# Shaping a minibinder for a DUF4406 domain-containing protein

The starting design is a helical minibinder of 89 residues that rests mainly on its helices 1 and 4. Its target is a DUF4406 domain-containing protein.

Target sequence: MNGRLIYVAHPFGSTNGINCDDVINSNKMAIDKIMKKLVLKDRNNVYLSPLHNFSMLYFEKEYAKGLQICLDMLEKCSVLILCGDWQHSKGCIGEWAYANARNIKIYSLEEWEEYLDKQGDISQ

Starting design: MEKEELIEAAEEALEFYEELLEEVEGETNEEVLEREGFDVSEMSEEEIEYLINELSDEFDENGEYNPEPEKKEILAVINAIESLIKQLR

Backbone model:
């Protein structure tokens, strides 16, 4: 049985809707660390990061187009993982609400890591 | 985060998406072409018509920008946030 597609959501821009290179780069570094940790810890699932896939679109400043593309990807996923300060990110709130309406399973990163640790214990 | 704080965050997100919807509804053909990377001020009318035909998913049969696909997704998020707020209360 193949693993599931897992959408890893993280804030990208600032909370005031104005993005600058420093904020974007800081969030990219945080997402890199999270993705690396997940893929090295769990070889059974496929982790997707919309920011890694679509960040080239963000210098176009097309939030609505970016939203459309990200939701198309989320719709194909079985799990949403909410990372970082997601509660203060308009994008993450949107993804959370959308996943909730679609019955996509939702975890915080901490909850998901605990889930993975428990699965490892069971497989021993 | 407390339930009340999360509801406030969701309400702020709702305002953001409602403003985004208004912004999308207000885009002109030139603005759409410029966000696709074209410098419309340097283009002839024939070149503009050619691009509108190439970007047929963005424009209707009259050559006018069609925001409805983007609006649909924004409205889906707005409706989902409204439902989520109702659930949280």
């Amino acid at each position: 049985m193949n693993g599931r597609l897992i959408y890893v959501a993280h804030p990208f821009g600032s909370t005031n809707g104005i993005n600058c290179d420093d904020v974007i780069n800081s969030n990219k570094m945080a997402i890199d660390k999270i993705m690396k940790k997940l893929v090295l810890k769990d070889r059974n699932n496929v982790y997707l990061s919309p920011l890694h896939n679509f960040s080239m679109l963000y210098f176009e400043k097309e939030y609505a187009k970016g939203l459309q593309i990200c939701l198309d990807m989320l719709e194909k996923c079985s799990v949403l993982i909410l990372c970082g300060d997601w509660q203060h990110s308009k994008g993450c709130i949107g993804e959370w609400a959308y996943a909730n309406a679609r019955n996509i399973k939702i975890y915080s990163l901490e909850e998901w890591e605990e889930y993975l640790d428990k699965q490892g214990d069971i497989s021993q | 985060m407390e339930k009340e704080e999360l509801i406030e965050a969701a309400e702020e997100a709702l305002e953001f998406y409602e403003e985004l919807l208004e912004e999308v509804e207000g885009e002109t053909n030139e603005e759409v072409l410029e966000r696709e990377g074209f410098d419309v001020s340097e283009m002839s009318e024939e070149e503009i018509e050619y691009l509108i035909n190439e970007l047929s998913d963005e424009f209707d049969e009259n050559g006018e920008y069609n925001p409805e696909p983007e609006k649909k997704e924004i409205l889906a998020v707005i409706n989902a946030i409204e439902s989520l707020i109702k659930q949280l209360r």

On helix 1, binder L6 meets target W96, while binder A13, F16 and Y17 cover a patch formed by target Y63, L67, K90, I93 and G94. On helix 4, binder A80, I81 and L84 gather around target A97. Binder E58 and E70 form salt bridges with target K65.

All structures and outcomes here come from a prediction model, so real binding may differ. Each step is compared with the current lead, the best design up to that point. Residues belong to the binder unless marked as the target's.

## The two contact helices

Step 1. What does L6V+F16M do on helix 1?

Result: A large predicted loss. In the starting design, L6 lies against target W96, and F16 against target Y63 and K90. Valine shortens the first side chain, and methionine trades a flat ring for a flexible chain. Either could loosen the fit, but the model cannot place this variant reliably, so its contacts are unknown.

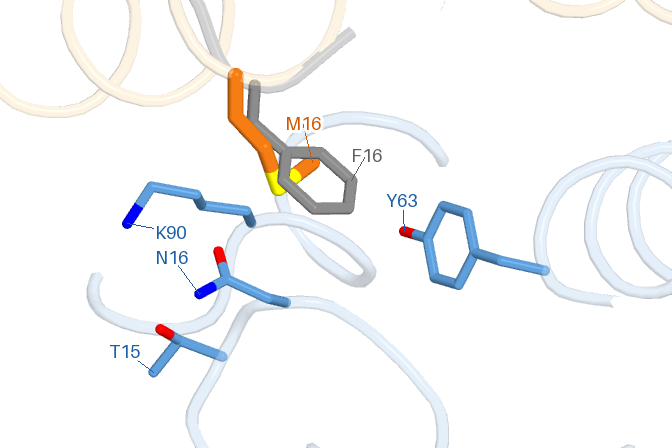
F16M near target Y63 and K90, with the old side chain gray, the new one orange and target residues blue. In every panel, a dashed line is a polar contact in that particular model; the text follows the consensus of the predictions, so the two can differ.

Step 2. How does the binder fare with M1R+E58L+P69E+Q87H?

Result: It is less likely to bind, by the model. M1 gives up its contact with target Q87 and H88, E58 its salt bridge to target K65, and binder Q87 its hydrogen bond to target N100. P69 only grazed target Q68. None of the replacements finds a lasting partner, and the E70 salt bridge also disappears, so the cost may be spread over several sites.

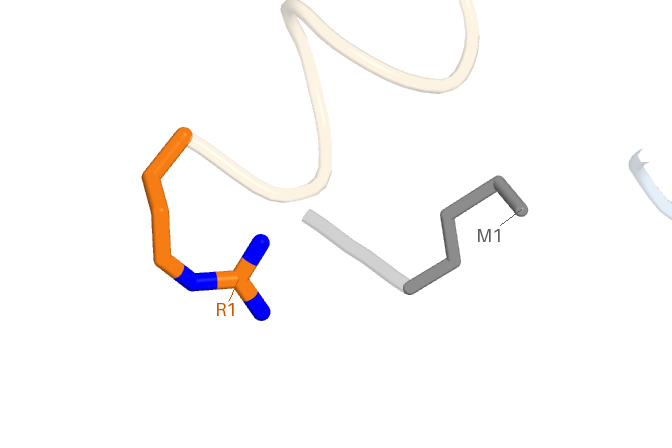
M1R, with the old binder laid onto the new pose and no target residue near enough to draw.

Step 3. What follows from P69A+E70R+I81F+Q87F, all on helix 4?

Result: The set is expected to hurt badly, and no dependable pose emerges. Arginine puts a positive charge where E70 paired with the positive target K65. Phenylalanine may be too bulky where I81 met target A97, and at position 87 it cannot keep the hydrogen bond to target N100. These are plausible causes, but the step does not separate them.

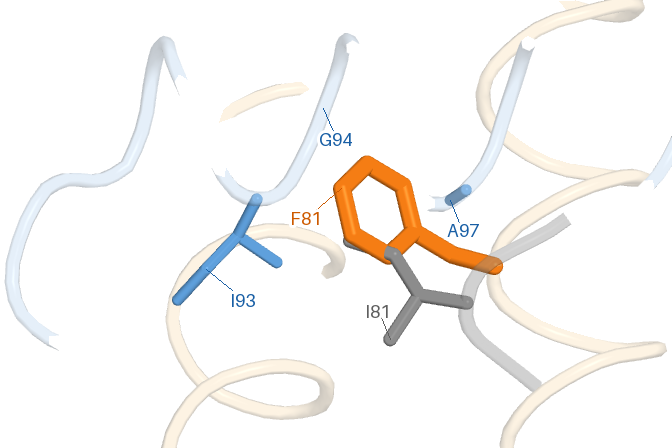
I81F beside target I93, G94 and A97.

Step 4. What is the effect of L6A+A9E+A13L+L88E?

Result: Predicted binding drops sharply, and the placement becomes uncertain. A13 sat against target K90 and I93, where leucine may not have room. L6A cuts back the side chain that reached target W96. The glutamates add charge where A9 brushed target Q87 and L88 brushed target W96.

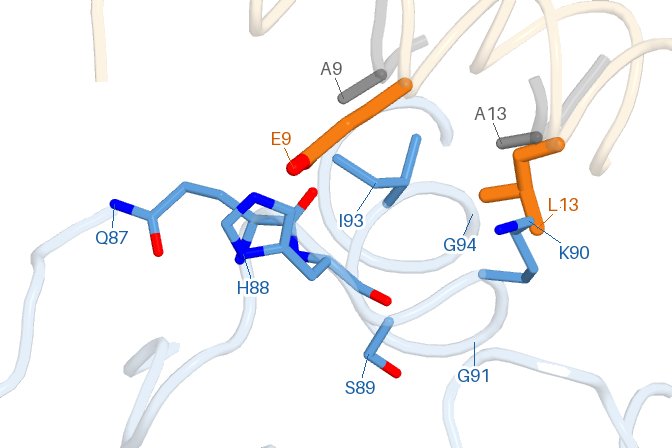
A13L and A9E near target Q87, H88, K90 and I93, with the variant laid onto the earlier design's pose.

Step 5. Where does L6F+A13E+Y17R+E58M take the design?

Result: To a large predicted loss, with no pose to trust. Y17 lay across target L67, K90 and G94 and hydrogen-bonded to the backbone of target K90. Arginine there and glutamate at position 13 probably force charges into a closely packed patch. The leucine against target W96 and the E58 salt bridge are replaced as well.

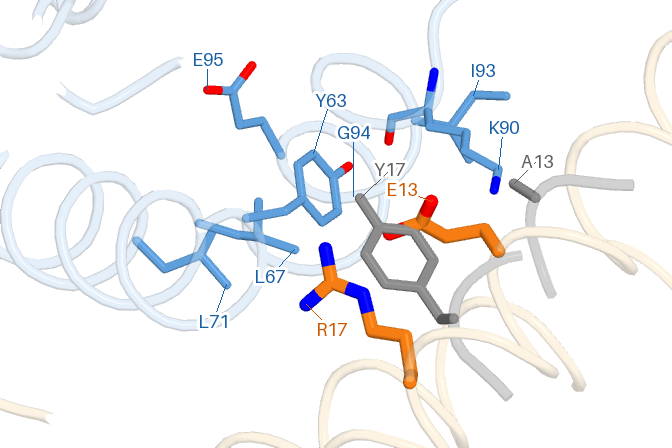
Y17R and A13E among target Y63, L67, K90, I93 and G94.

Step 6. How does L6E+A80M work out?

Result: The variant is much less likely to bind, by the model. E6 still touches target W96, and M80 reaches beyond target A97 to Y98 and A101, but E70 loses its salt bridge and R35 leaves target E62. A charge against the tryptophan ring may be costly, or methionine may shift the helix. More contact need not mean a better fit.

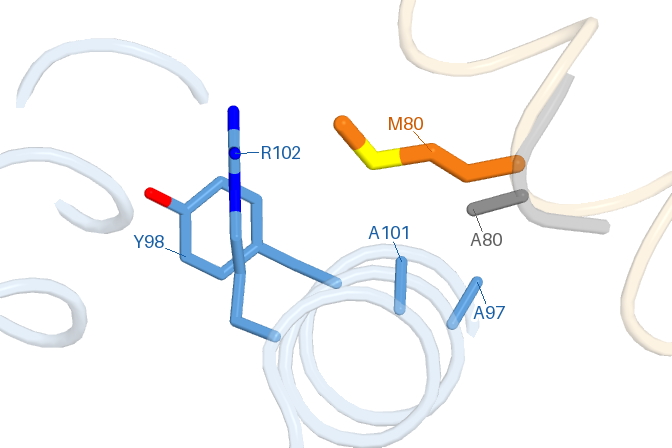
A80M beside target A97, Y98 and A101.

## The charged rim and its neighbours

Step 7. What comes of M1S+E73N?

Result: Predicted binding is about unchanged. N73 keeps the contact with target Q68 without holding a negative charge near target D72. S1 lets go of target Q87 and H88, and the E70 salt bridge is lost. Benefits and costs may cancel, or each may be small. The starting design remains the current lead.

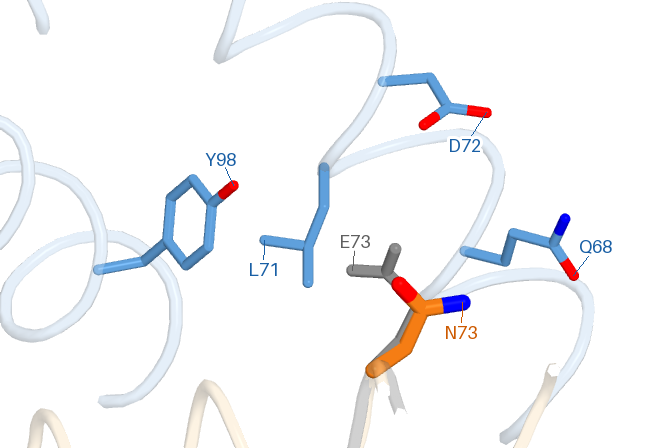
E73N near target Q68, L71 and D72.

Step 8. What happens with E12I+F16L+Y17L+E70K?

Result: These substitutions are expected to hurt severely, and the model finds no convincing arrangement. E12 only skimmed target K90, but F16 and Y17 covered target Y63, L67 and K90 with rings that leucines may not match. Lysine at position 70 could also repel target K65, like the arginine in step 3.

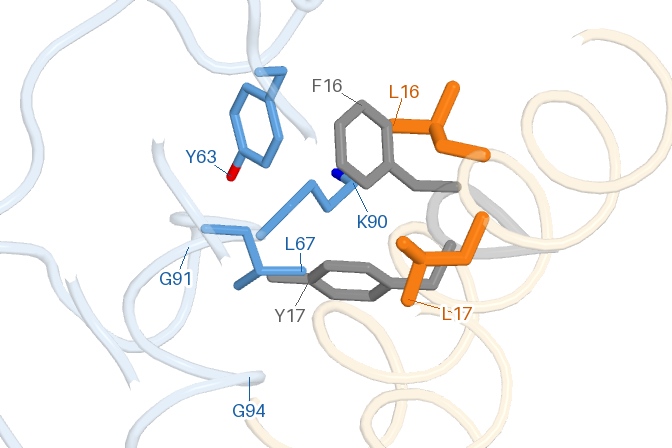
Y17L and F16L near target Y63, L67 and K90, with the variant laid onto the earlier design's pose.

Step 9. How does the model judge A10K+E58L+E70D+E73D?

Result: As a predicted loss. Neither L58 nor D70 bridges to target K65, and D73, now touching target L71, keeps a negative charge beside target D72. K10 reaches target W96 while L6 loses it, and V77 and I81 leave target L67 and A97. The nonpolar face seems to have shifted, although no single substitution can be blamed.

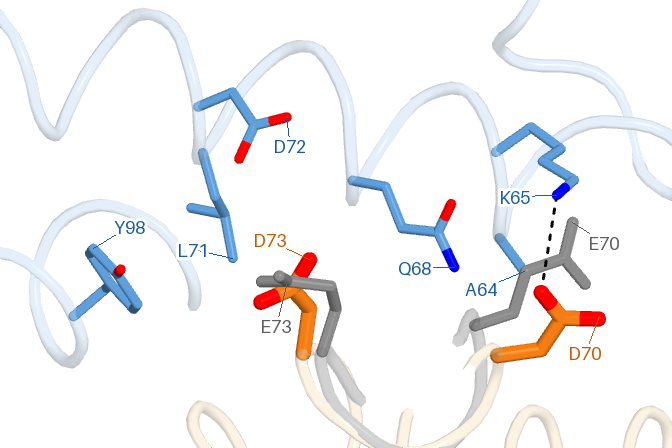
E73D and E70D near target K65, Q68, L71 and D72.

Step 10. What do the tyrosines of E12Y+L88Y bring?

Result: They are expected to hurt. Y12 loses the faint contact that E12 had with target K90, whereas Y88 sits more fully against target W96 than leucine did. Removing an acid near a lysine might matter, but the contacts do not clearly explain the outcome.

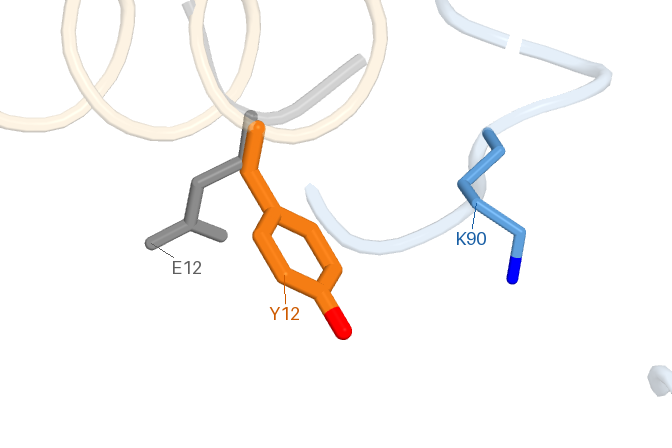
E12Y near target K90.

Step 11. What is the outcome of A9R+E73A?

Result: A predicted gain, and this variant becomes the current lead. A9 hardly reached target Q87, whereas the long R9 rests against target H88. A73 still touches target Q68 but carries no charge to oppose target D72. P69, E70 and A76 gain contacts with target Q68, A64 and Y98 respectively, although the E58 salt bridge lapses. Helix 4 may settle closer, but the neutral outcome of step 7 cautions against crediting charge removal alone.

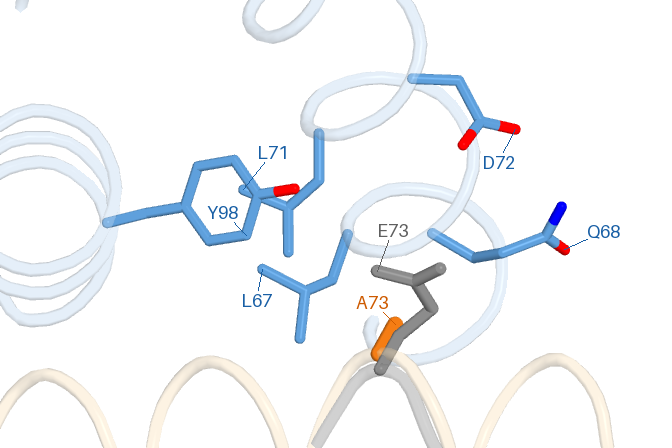
E73A near target L67, Q68, L71 and D72.

Step 12. What does M1P+E36L+E70D+L84A do to the current lead?

Result: The binder is more likely to bind, by the model, and all four substitutions carry forward with A9R+E73A. E36 held a negative charge near target E62, whereas L36 is neutral and forms a backbone hydrogen bond with it, a plausible benefit. D70 keeps the salt bridge to target K65, which it did not in step 9, so its effect seems to depend on context.

A84 retains target W96 but not A97, and P1 makes no lasting contact. Elsewhere, L6, R9 and Y17 gain contact with target W86, Q87 and Y63 respectively. The credit belongs to the set.

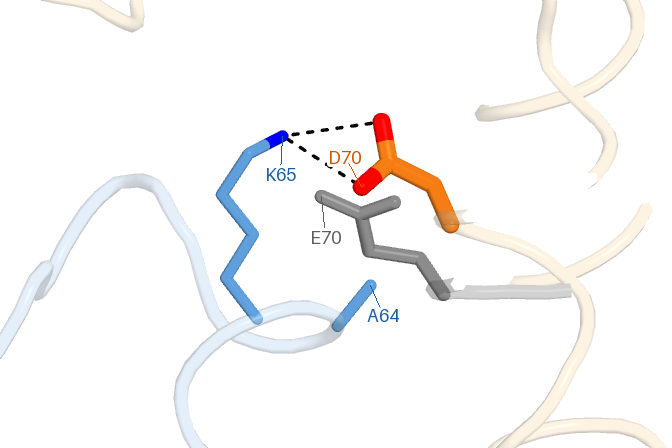
E70D beside target A64 and K65.

Step 13. How does D57A+E58Y, in the loop before helix 4, turn out?

Result: It is expected to hurt. Position 57 stays clear of the target either way. E58, which bridges to target K65 again in the current lead, becomes a tyrosine that hydrogen-bonds to target E62. The D70 salt bridge goes too, so the new bond probably fails to make up for leaving that lysine without its acidic partners.

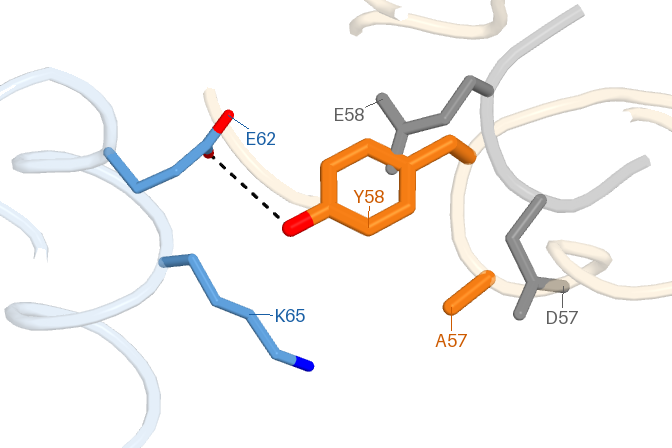
E58Y and D57A near target E62 and K65.

## Helix 1 and the surrounding surface

Step 14. What difference does Y17F+N53K make?

Result: Essentially none is predicted, so the current lead stands. F17 still lies against target Y63, L67 and K90, but lacks the hydroxyl that hydrogen-bonded to target Y63 and the K90 backbone. Position 53, on helix 3, has no stable contact before or after. The ring therefore appears to matter more than its hydroxyl.

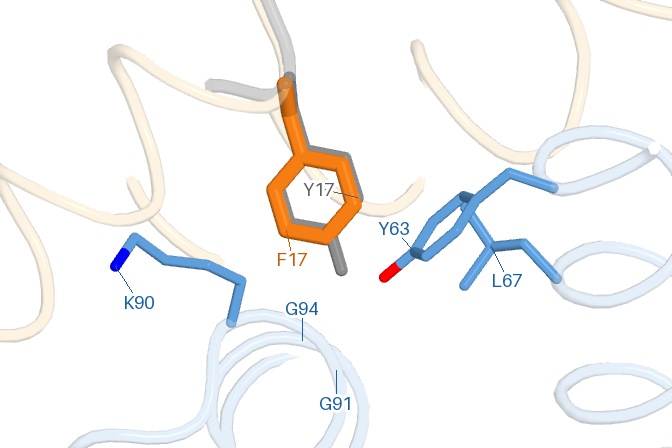
Y17F among target Y63, L67 and K90.

Step 15. What about Y17F+I81L?

Result: The prediction stays about level, and neither substitution is kept. F17 again preserves the ring's contacts without the hydrogen bonds. I81 touched target I93 and A97, while L81 keeps only the latter. This spot seems to accept a differently shaped nonpolar side chain of the same size.

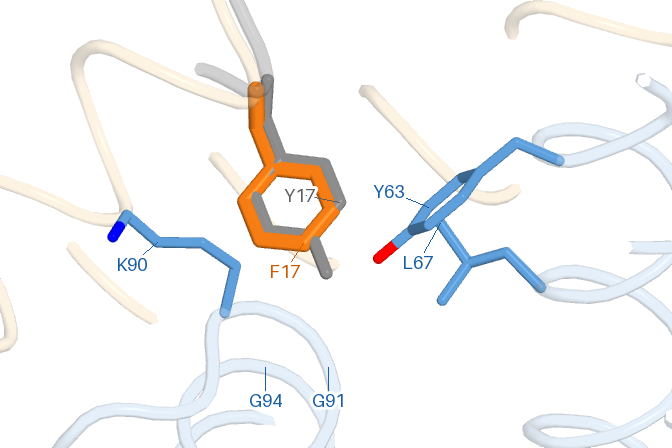
Y17F with target Y63, L67, K90 and G94.

Step 16. How does E5Q+L6A+L20G+L36P compare with the current lead?

Result: It is a predicted loss. A6 no longer reaches target W86, Q87 and W96, G20 leaves target Y63, and Q5 drops a marginal contact with target H88. P36 loses the backbone hydrogen bond to target E62, and the salt bridges of R35 and D70 vanish. Reduced nonpolar contact is a likely cause, and glycine and proline may also unsettle their helices.

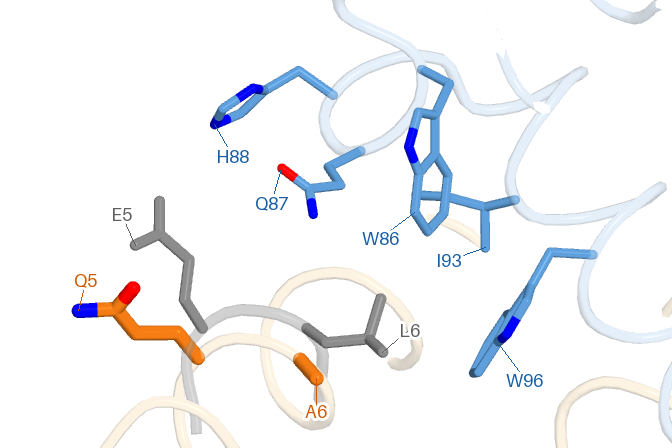
L6A and E5Q near target W86, Q87, H88 and W96.

## What the target asks of a binder

The best design overall comes from step 12 and carries M1P+A9R+E36L+E70D+E73A+L84A. The model is confident of its interface and expects it to bind better than the starting design.

Final design: PEKEELIERAEEALEFYEELLEEVEGETNEEVLERLGFDVSEMSEEEIEYLINELSDEFDENGEYNPEPDKKAILAVINAIESAIKQLR

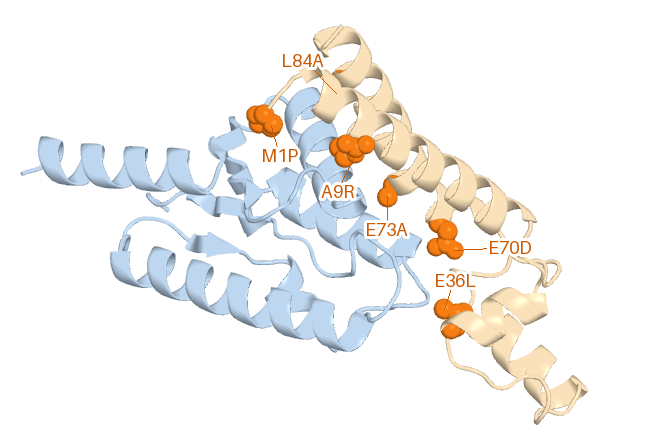
The final complex, with the target pale blue, the binder pale orange and side chains that differ from the start as orange spheres.

On helix 1, the predictions favor leucine at position 6 against target W86 and W96, a small residue at 13 by target I93, and aromatic rings at 16 and 17 over target Y63 and K90. Tyrosine or phenylalanine serves at 17. On helix 4, they favor compact nonpolar residues at 77, 80, 81 and 84, along target L67, I93, W96 and A97.

Around the rim, they favor acids at 58 and 70 facing target K65, neutral residues at 36 and 73 near target E62 and D72, arginine at 9 by target H88, and glutamine at 87 for target N100. Position 1 needs no contact.

Most of these preferences are inferred from combined substitutions. With that caution, the predictions favor avoiding charges at 6, 13 and 17, extra bulk at 13, 80 and 81, and a positive side chain opposite target K65.